Mutating a nanobody against a Spirochaetales acyl carrier protein

The target is an acyl carrier protein from Spirochaetales: MSNNEVFEKVKAIIADKLAVDEDSITRDSSFVNDLKADSMDILDLVSGFEEEFDITIPDDKGRAFETVGEAVDYLATLI

The starting nanobody, numbered sequentially rather than by an antibody scheme, is: QVQLVESGGGLVQAGGSLRLSCAASGSTSGIELMGWYRQAPGKQRELVAVINDDGDTRYADSVEGRSTISSDNAKNTVYLQLSSLKPEDTAVYYCNALVLDDDNPTLFYLYWGQGTQVTVSS

The two are predicted to dock like this:
């Protein structure tokens, strides 16, 4: 699955879980600052990503996330 | 860096109870949420219960009414009490933490423990 294909699926999941306009989401969108995700929203997204891509996200200790693009790039490495 | 250590797993008969513990250590000041996931053989990992810093909780439907998550914030420890256990509850239970960066709270980290086995015999 290409990185852009991952991005499109990630956008759809974010729009569904956070009730935001899918077309407003960019790779530079911050989950916390721009999308206003709280801690439970972030866990809902993690579960949605694991289900969509049929993966188990590993403990990549010390990896920080801020933006949708960072999440997409990371998810693409796991698929 | 945050380290998560689970304990309390084991073998229990159906209808029994277990209390799981997860202790967080290291750079714990930014912990926003802790919780429990589980993964049964051949299944995807699923959320079991979470508790945030304000004491708000959420439970998976499969364990609602049979589980209680609680925290001891002074020790950075969360507990999951499981009761009325069924063979279907057999899984590796993973502790999880969501941590905001101290300097830039738009950054977040996800940490997982190594897991503790719960086995429910019929």

All structures and binding effects here are computed, and none are measured.

The first candidate makes F108T and Y109F in CDR3. The binder's Phe108 rests against target Phe31, Ile42 and Phe65 and hydrogen-bonds backbone to backbone with Phe65, while Tyr109 lies along target Gly62, Arg63 and Ala64. Predicted binding is greatly reduced. Thr108 keeps the backbone bond but gives up the hydrophobic contacts, and Phe109 loses Arg63. Threonine is probably too small and polar to replace the ring, though either mutation could contribute.

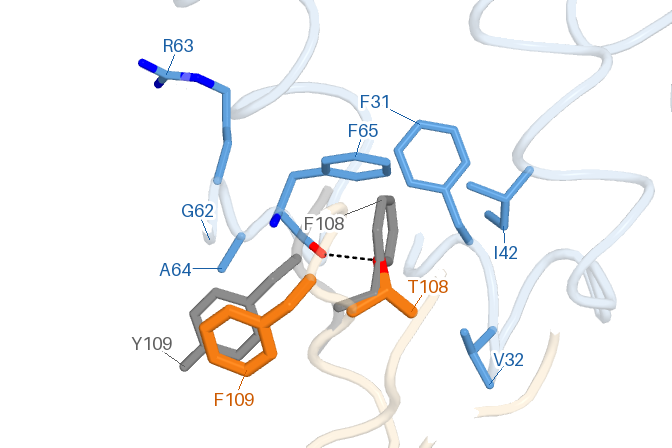
F108T and Y109F near target Phe31, Ile42, Arg63 and Phe65, with old side chains gray, new ones orange and target residues blue. Throughout, dashed lines are the polar contacts of just the one model drawn; the description keeps to bonds found in a majority of the models.

Candidate 2 combines E32F in CDR1 with P105L and Y109E in CDR3. Glu32 grazes target Ser39, Pro105 grazes target Val32, and Tyr109 covers the target's Gly62 to Ala64 loop. The set is predicted to be very harmful. No reliable complex emerges, so there are no contacts to read. Replacing a ring with a negative charge beside an acidic target is one plausible cause, and losing proline's rigidity is another.

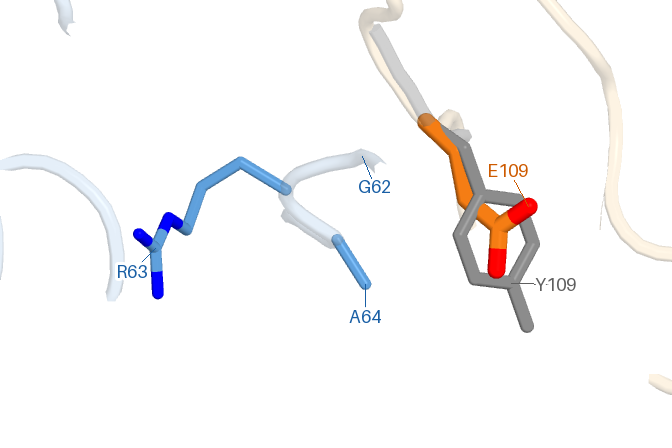
Y109E with target Gly62, Arg63 and Ala64.

Candidate 3 tries E32Q and L98M. Glu32 sits at the fringe by target Ser39, and Leu98 in CDR3 presses against target Ser39 and Ile42. Predicted binding is improved, and both mutations enter the running best. Gln32 and Met98 keep the same partners, so the contacts do not show why. Removing a negative charge may ease repulsion, or flexible methionine may fit the helix surface better.

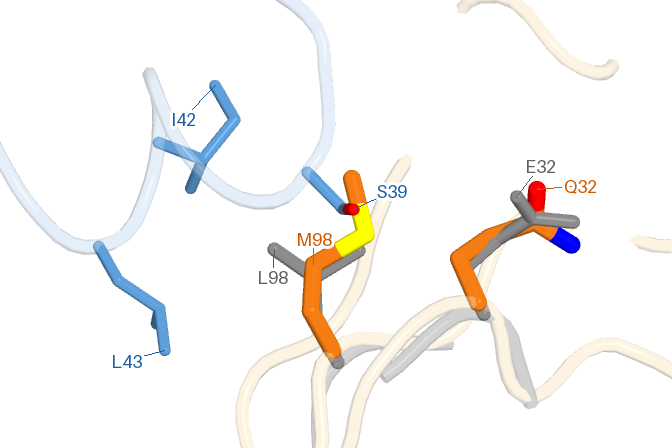
L98M and E32Q with target Ser39, Ile42 and Leu43.

Candidate 4 pairs N52Y in CDR2 with F108S. Asn52 touches target Met40, and Phe108 fills the patch formed by target Phe31, Ile42 and Phe65. Together they are predicted to be very harmful. The nanobody docks differently, with Tyr52 meeting target Val32 and Lys36 and Ser108 bonding to the backbone of target Ala64. Losing the aromatic anchor, adding bulk at 52, or both may dislodge the original arrangement.

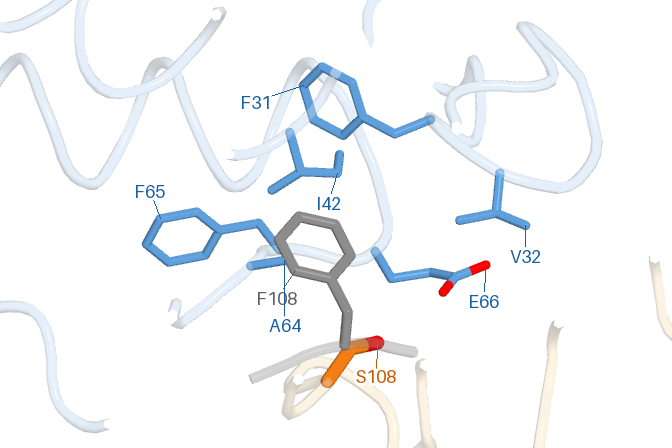
F108S with target Phe31, Ile42, Ala64 and Phe65.

Candidate 5 carries L100M and F108L. In CDR3, Leu100 only brushes target Val32, while Phe108 contacts target Phe31, Ile42 and Phe65. Predicted binding is sharply reduced. Met100 finds no lasting partner. Leu108 touches target Val32 and Ile42 and keeps the backbone bond, but no longer nestles against either phenylalanine. This suggests that the patch needs a ring's shape as well as hydrophobicity, although L100M may share the blame.

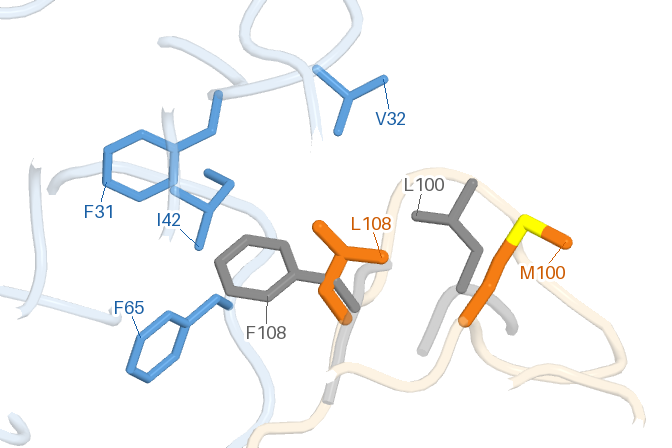
F108L and L100M with target Phe31, Val32, Ile42 and Phe65.

Candidate 6 brings D54G in CDR2 and L107K and L110I in CDR3. The binder's Asp54 has no consistent contact, Leu107 leans on target Glu66, and Leu110 skims target Ile42, Leu43, Val46 and Asp59. The trio is predicted to be helpful and joins the running best. Lys107 stays against Glu66, Gly54 makes no steady contact, Ile110 remains peripheral, and the binder's Asn96 picks up target Leu43. Dropping an acid and adding a base plausibly suits this negative target, but no new salt bridge appears and no single mutation can be credited.

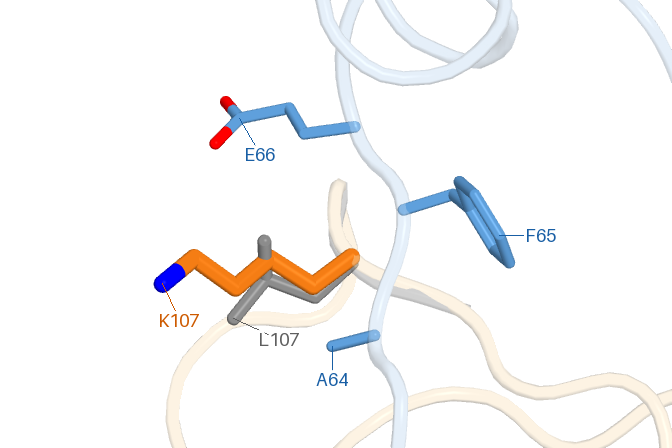
L107K with target Ala64, Phe65 and Glu66.

Candidate 7 is I110V alone, shortening a side chain in light contact with target Ile42, Leu43 and Asp59. It is predicted to be harmless but brings no gain, so Ile110 stays. Val110 settles against target Val46. Either of these branched hydrophobic residues seems adequate here.

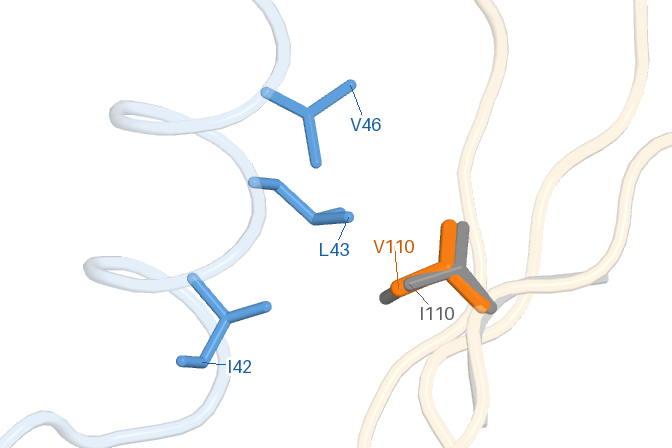
I110V with target Ile42, Leu43 and Val46.

Candidate 8 makes N52L and I110F, where Asn52 meets target Met40 and Ile110 skims target Ile42, Leu43 and Asp59. Predicted binding is reduced. Leu52 keeps Met40 and Phe110 lies against target Ile42 and Val46, but the binder's Leu33 loses Met40 and its Asn96 loses Leu43, even as other contacts form. The added bulk may shift how the nanobody sits on the helix.

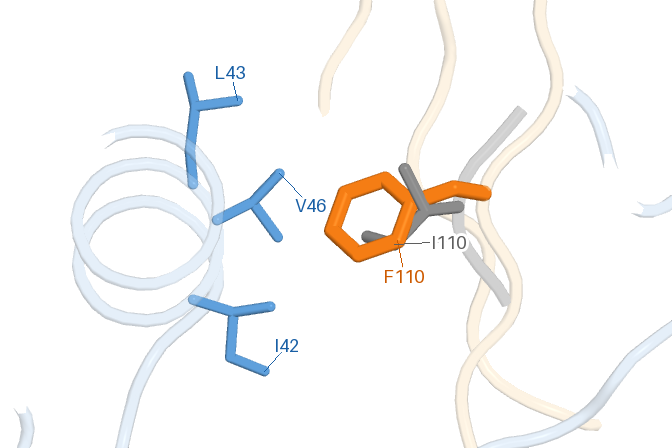
I110F with target Ile42, Leu43 and Val46.

Candidate 9 combines F108I and I110Y, changing the ring that meets target Phe31, Ile42 and Phe65 and its lightly engaged neighbor near Leu43. The pair is predicted to be harmful. Ile108 holds the backbone bond and touches target Val32 and Ile42, while Tyr110 reaches target Val46. A ring at 110 apparently cannot make up for one removed from 108, since it does not reach the target's phenylalanines.

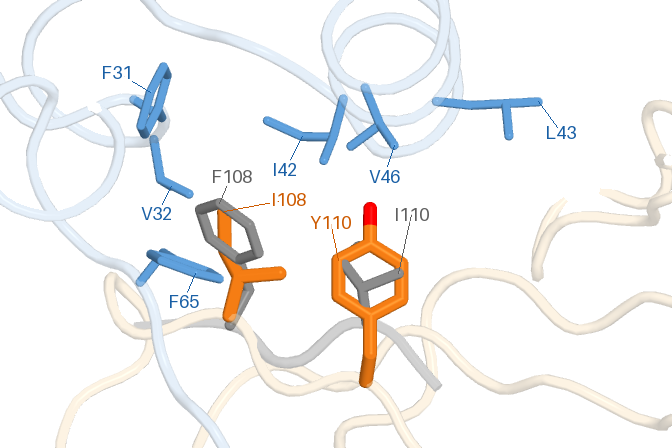
F108I and I110Y with target Phe31, Val32, Ile42, Val46 and Phe65.

Candidate 10 tests N104M with F108L. Asn104 in CDR3 just reaches target Glu66, and Phe108 occupies its hydrophobic patch. Predicted binding is much reduced. Met104 remains marginal, and Leu108 retains only target Ile42 and the backbone bond. The binder's framework Arg45 also trades its salt bridge with target Glu50 for one with Asp59. Leucine at 108 has now fared badly with different companions, which points toward the missing ring.

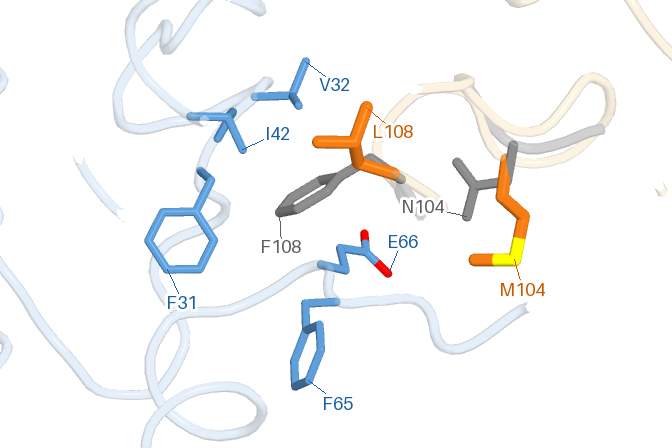
F108L and N104M with target Phe31, Ile42, Phe65 and Glu66.

Candidate 11 is the single mutation Y109W, enlarging the ring that lies along target Gly62, Arg63 and Ala64. It is predicted to be very harmful. Trp109 touches the same residues and the binder's Asn104 even gains a hydrogen bond to target Glu66, so the contacts explain little. The loop may favor tyrosine's particular size or its hydroxyl.

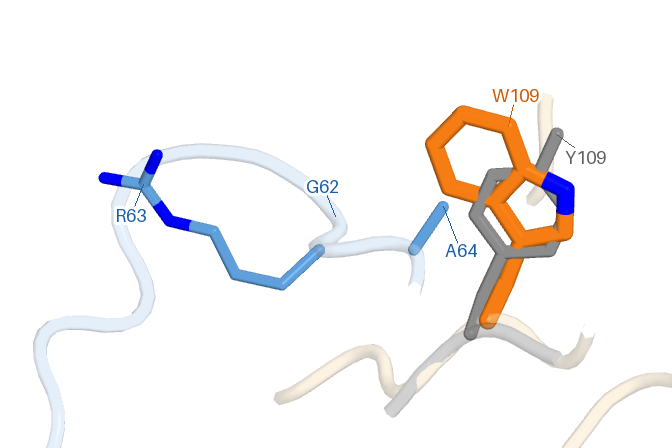
Y109W with target Gly62, Arg63 and Ala64.

Candidate 12 makes L33F, N52S and F108V. Leu33 in CDR1 spans target Ser39, Met40 and Leu43, Asn52 adjoins Met40, and Phe108 meets target Phe31, Ile42 and Phe65. Predicted binding is severely reduced, and the model cannot place the nanobody with any certainty. Crowding the helix at 33 while underfilling the patch at 108 could do this, but the effects cannot be separated.

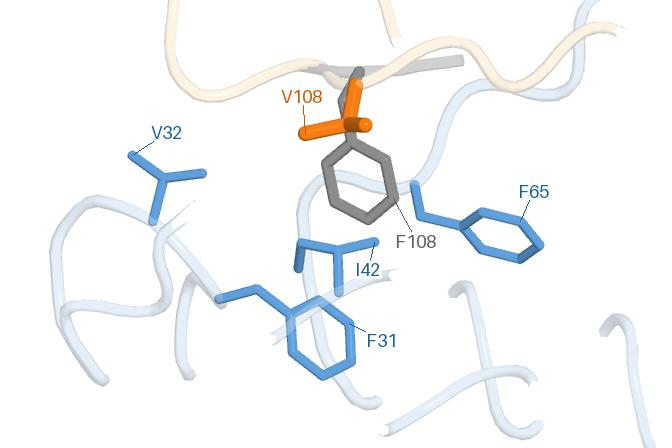
F108V with target Phe31, Val32, Ile42 and Phe65.

Candidate 13 combines M98L, K107I and Y109M, at positions facing target Ser39 and Ile42, Glu66, and the Gly62 to Ala64 loop, respectively. The combination is predicted to be strongly harmful. All keep their partners and Ile107 adds target Ala64, so the contacts offer no clear cause. Reversing L98M, removing the charge beside Glu66 and losing the tyrosine ring may each cost something.

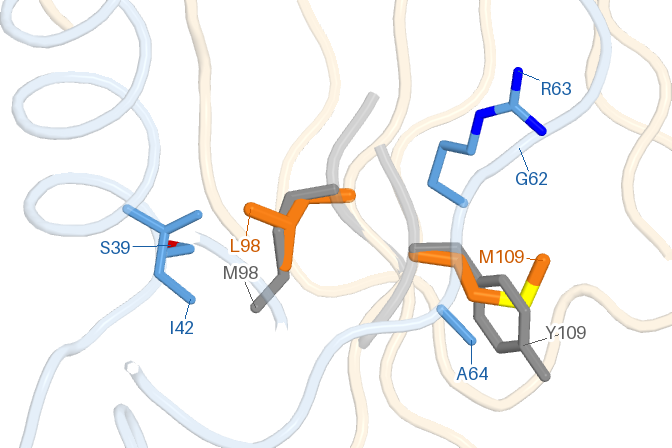
Y109M and M98L with target Ser39, Ile42, Gly62, Arg63 and Ala64.

Candidate 14 tries L33N and N96Y. Leu33 covers target Ser39, Met40 and Leu43, and Asn96 in CDR3 also touches Leu43. Predicted binding is greatly reduced. Asn33 hydrogen-bonds to the Ser39 backbone but abandons Met40 and Leu43, while Tyr96 stays on Leu43. A polar bond is probably poor compensation for that hydrophobic cover, though the bulky tyrosine may also interfere.

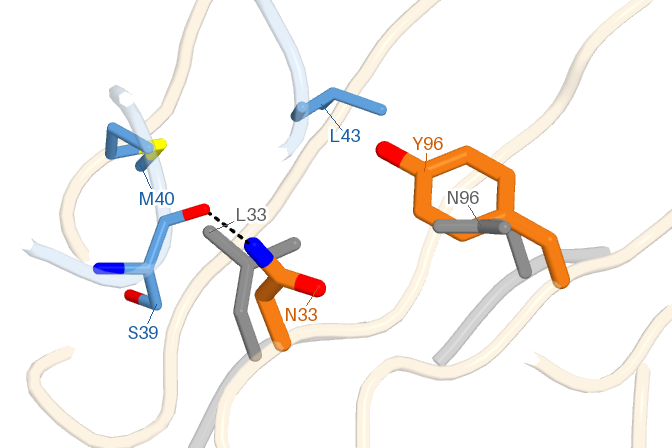
L33N and N96Y with target Ser39, Met40 and Leu43.

Candidate 15 changes only the CDR2 asparagine beside target Met40, with N52V. Predicted binding is essentially unchanged, and the running best keeps Asn52. Val52 still touches Met40, which suggests that the amide is dispensable and another compact side chain will do.

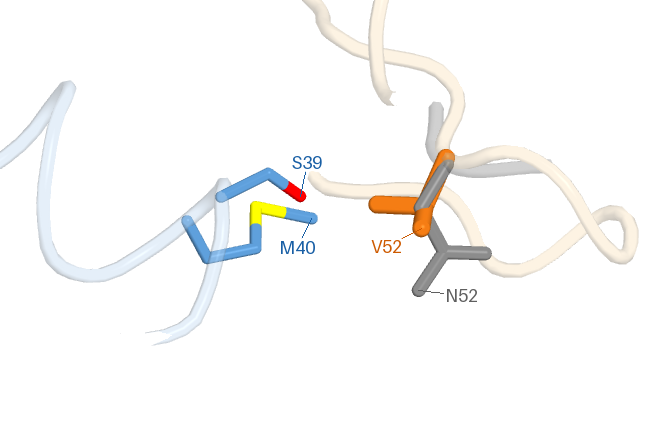
N52V with target Ser39 and Met40.

Candidate 16 is Q32R, at the CDR1 position that grazes target Ser39. The mutation is predicted to be harmless, with no benefit, and is not kept. Arg32 is just as loosely engaged. Extra positive charge apparently does little at this edge, even against an acidic target.

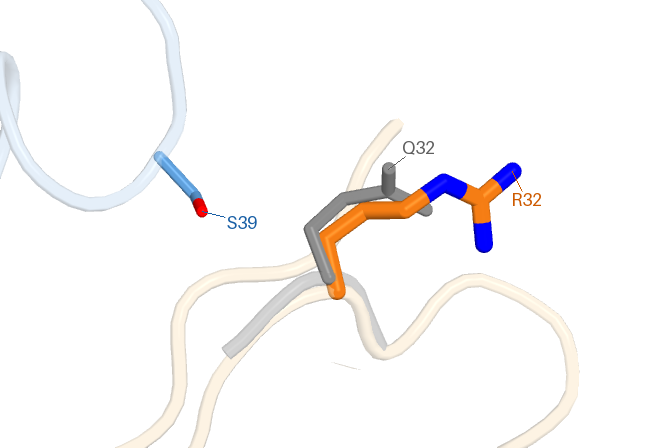
Q32R with target Ser39.

Candidate 17 is V50D, replacing a CDR2 valine that rests on target Met40. Predicted binding is greatly improved, and this becomes the running best. Asp50 itself hardly reaches Met40, but the binder's Arg58 now lies against it, and Met98 takes over target Leu43 from Asn96. The gain belongs to this mutation, yet its mechanism is uncertain. Aspartate might steady Arg58, which forms a salt bridge with target Asp44, or let neighboring side chains settle more snugly.

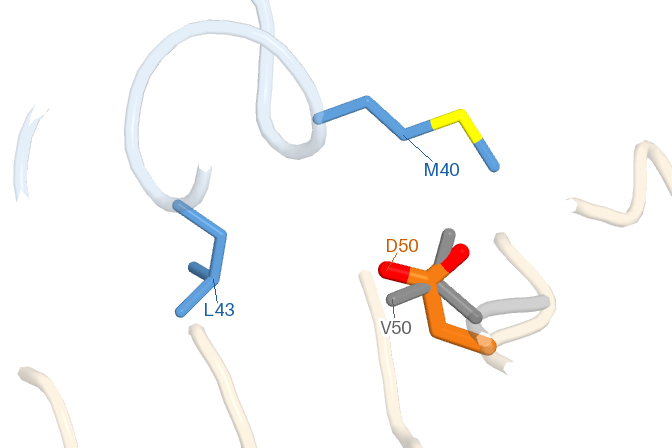
V50D with target Met40 and Leu43.

Candidate 18 pairs K107R with I110E. Lys107 lies against target Glu66, and Ile110 sits near target Ile42, Leu43 and Asp59. The pair is predicted to be very harmful, and no dependable binding arrangement is found. Since arginine preserves the charge at 107, the likelier culprit is a glutamate placed among hydrophobic residues and near an aspartate.

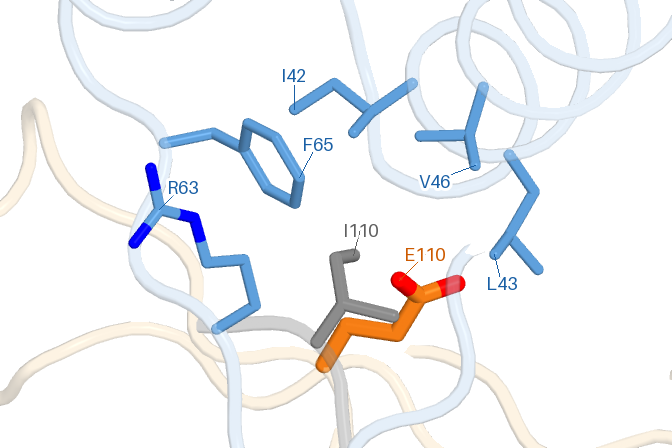
I110E with target Ile42, Leu43, Val46, Arg63 and Phe65.

The best design overall is candidate 17, carrying E32Q, V50D, D54G, L98M, L107K and L110I. Its interface is modelled confidently, and predicted binding is greatly improved over the start.

Its sequence is: QVQLVESGGGLVQAGGSLRLSCAASGSTSGIQLMGWYRQAPGKQRELVADINDGGDTRYADSVEGRSTISSDNAKNTVYLQLSSLKPEDTAVYYCNAMVLDDDNPTKFYIYWGQGTQVTVSS

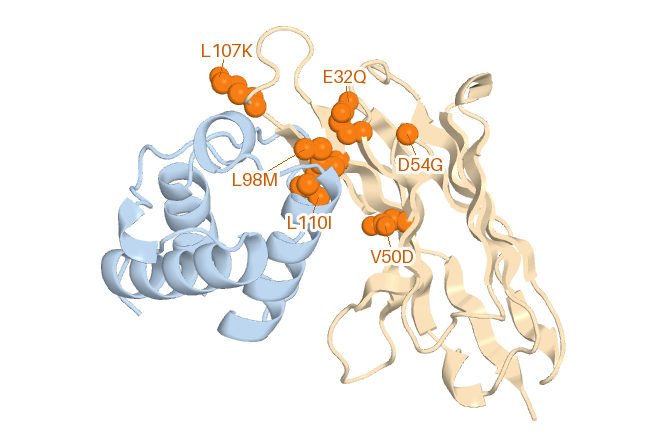
The final complex, with the target pale blue, the binder pale orange and side chains that differ from the start as orange spheres.

For this target, the predictions favor a hydrophobic center with polar and charged partners around it. The binder's Phe108 meets target Phe31, Ile42 and Phe65, and every candidate replacing it fares worse, though always alongside other mutations. Tyr109 suits the target's Gly62 to Ala64 loop, where even tryptophan is predicted to be harmful. Leu33 and Met98 supply medium-sized hydrophobic cover for the target helix from Ser39 to Leu43. Position 50 favors aspartate over valine, 52 accepts asparagine or valine, and 110 accepts isoleucine or valine.

Around that center, the model pairs binder Arg45 with target Glu50, Arg58 with Asp44, and Thr106 and Lys107 with Glu66, although the arginines and threonine are never varied. The predictions argue against losing the ring at 108, replacing Tyr109 and, less certainly, changing Leu33 or putting a ring or an acid at 110. They also favor judging charge site by site, since arginine at 32 adds nothing while the largest predicted gain comes from adding an acid to a binder facing an acidic target.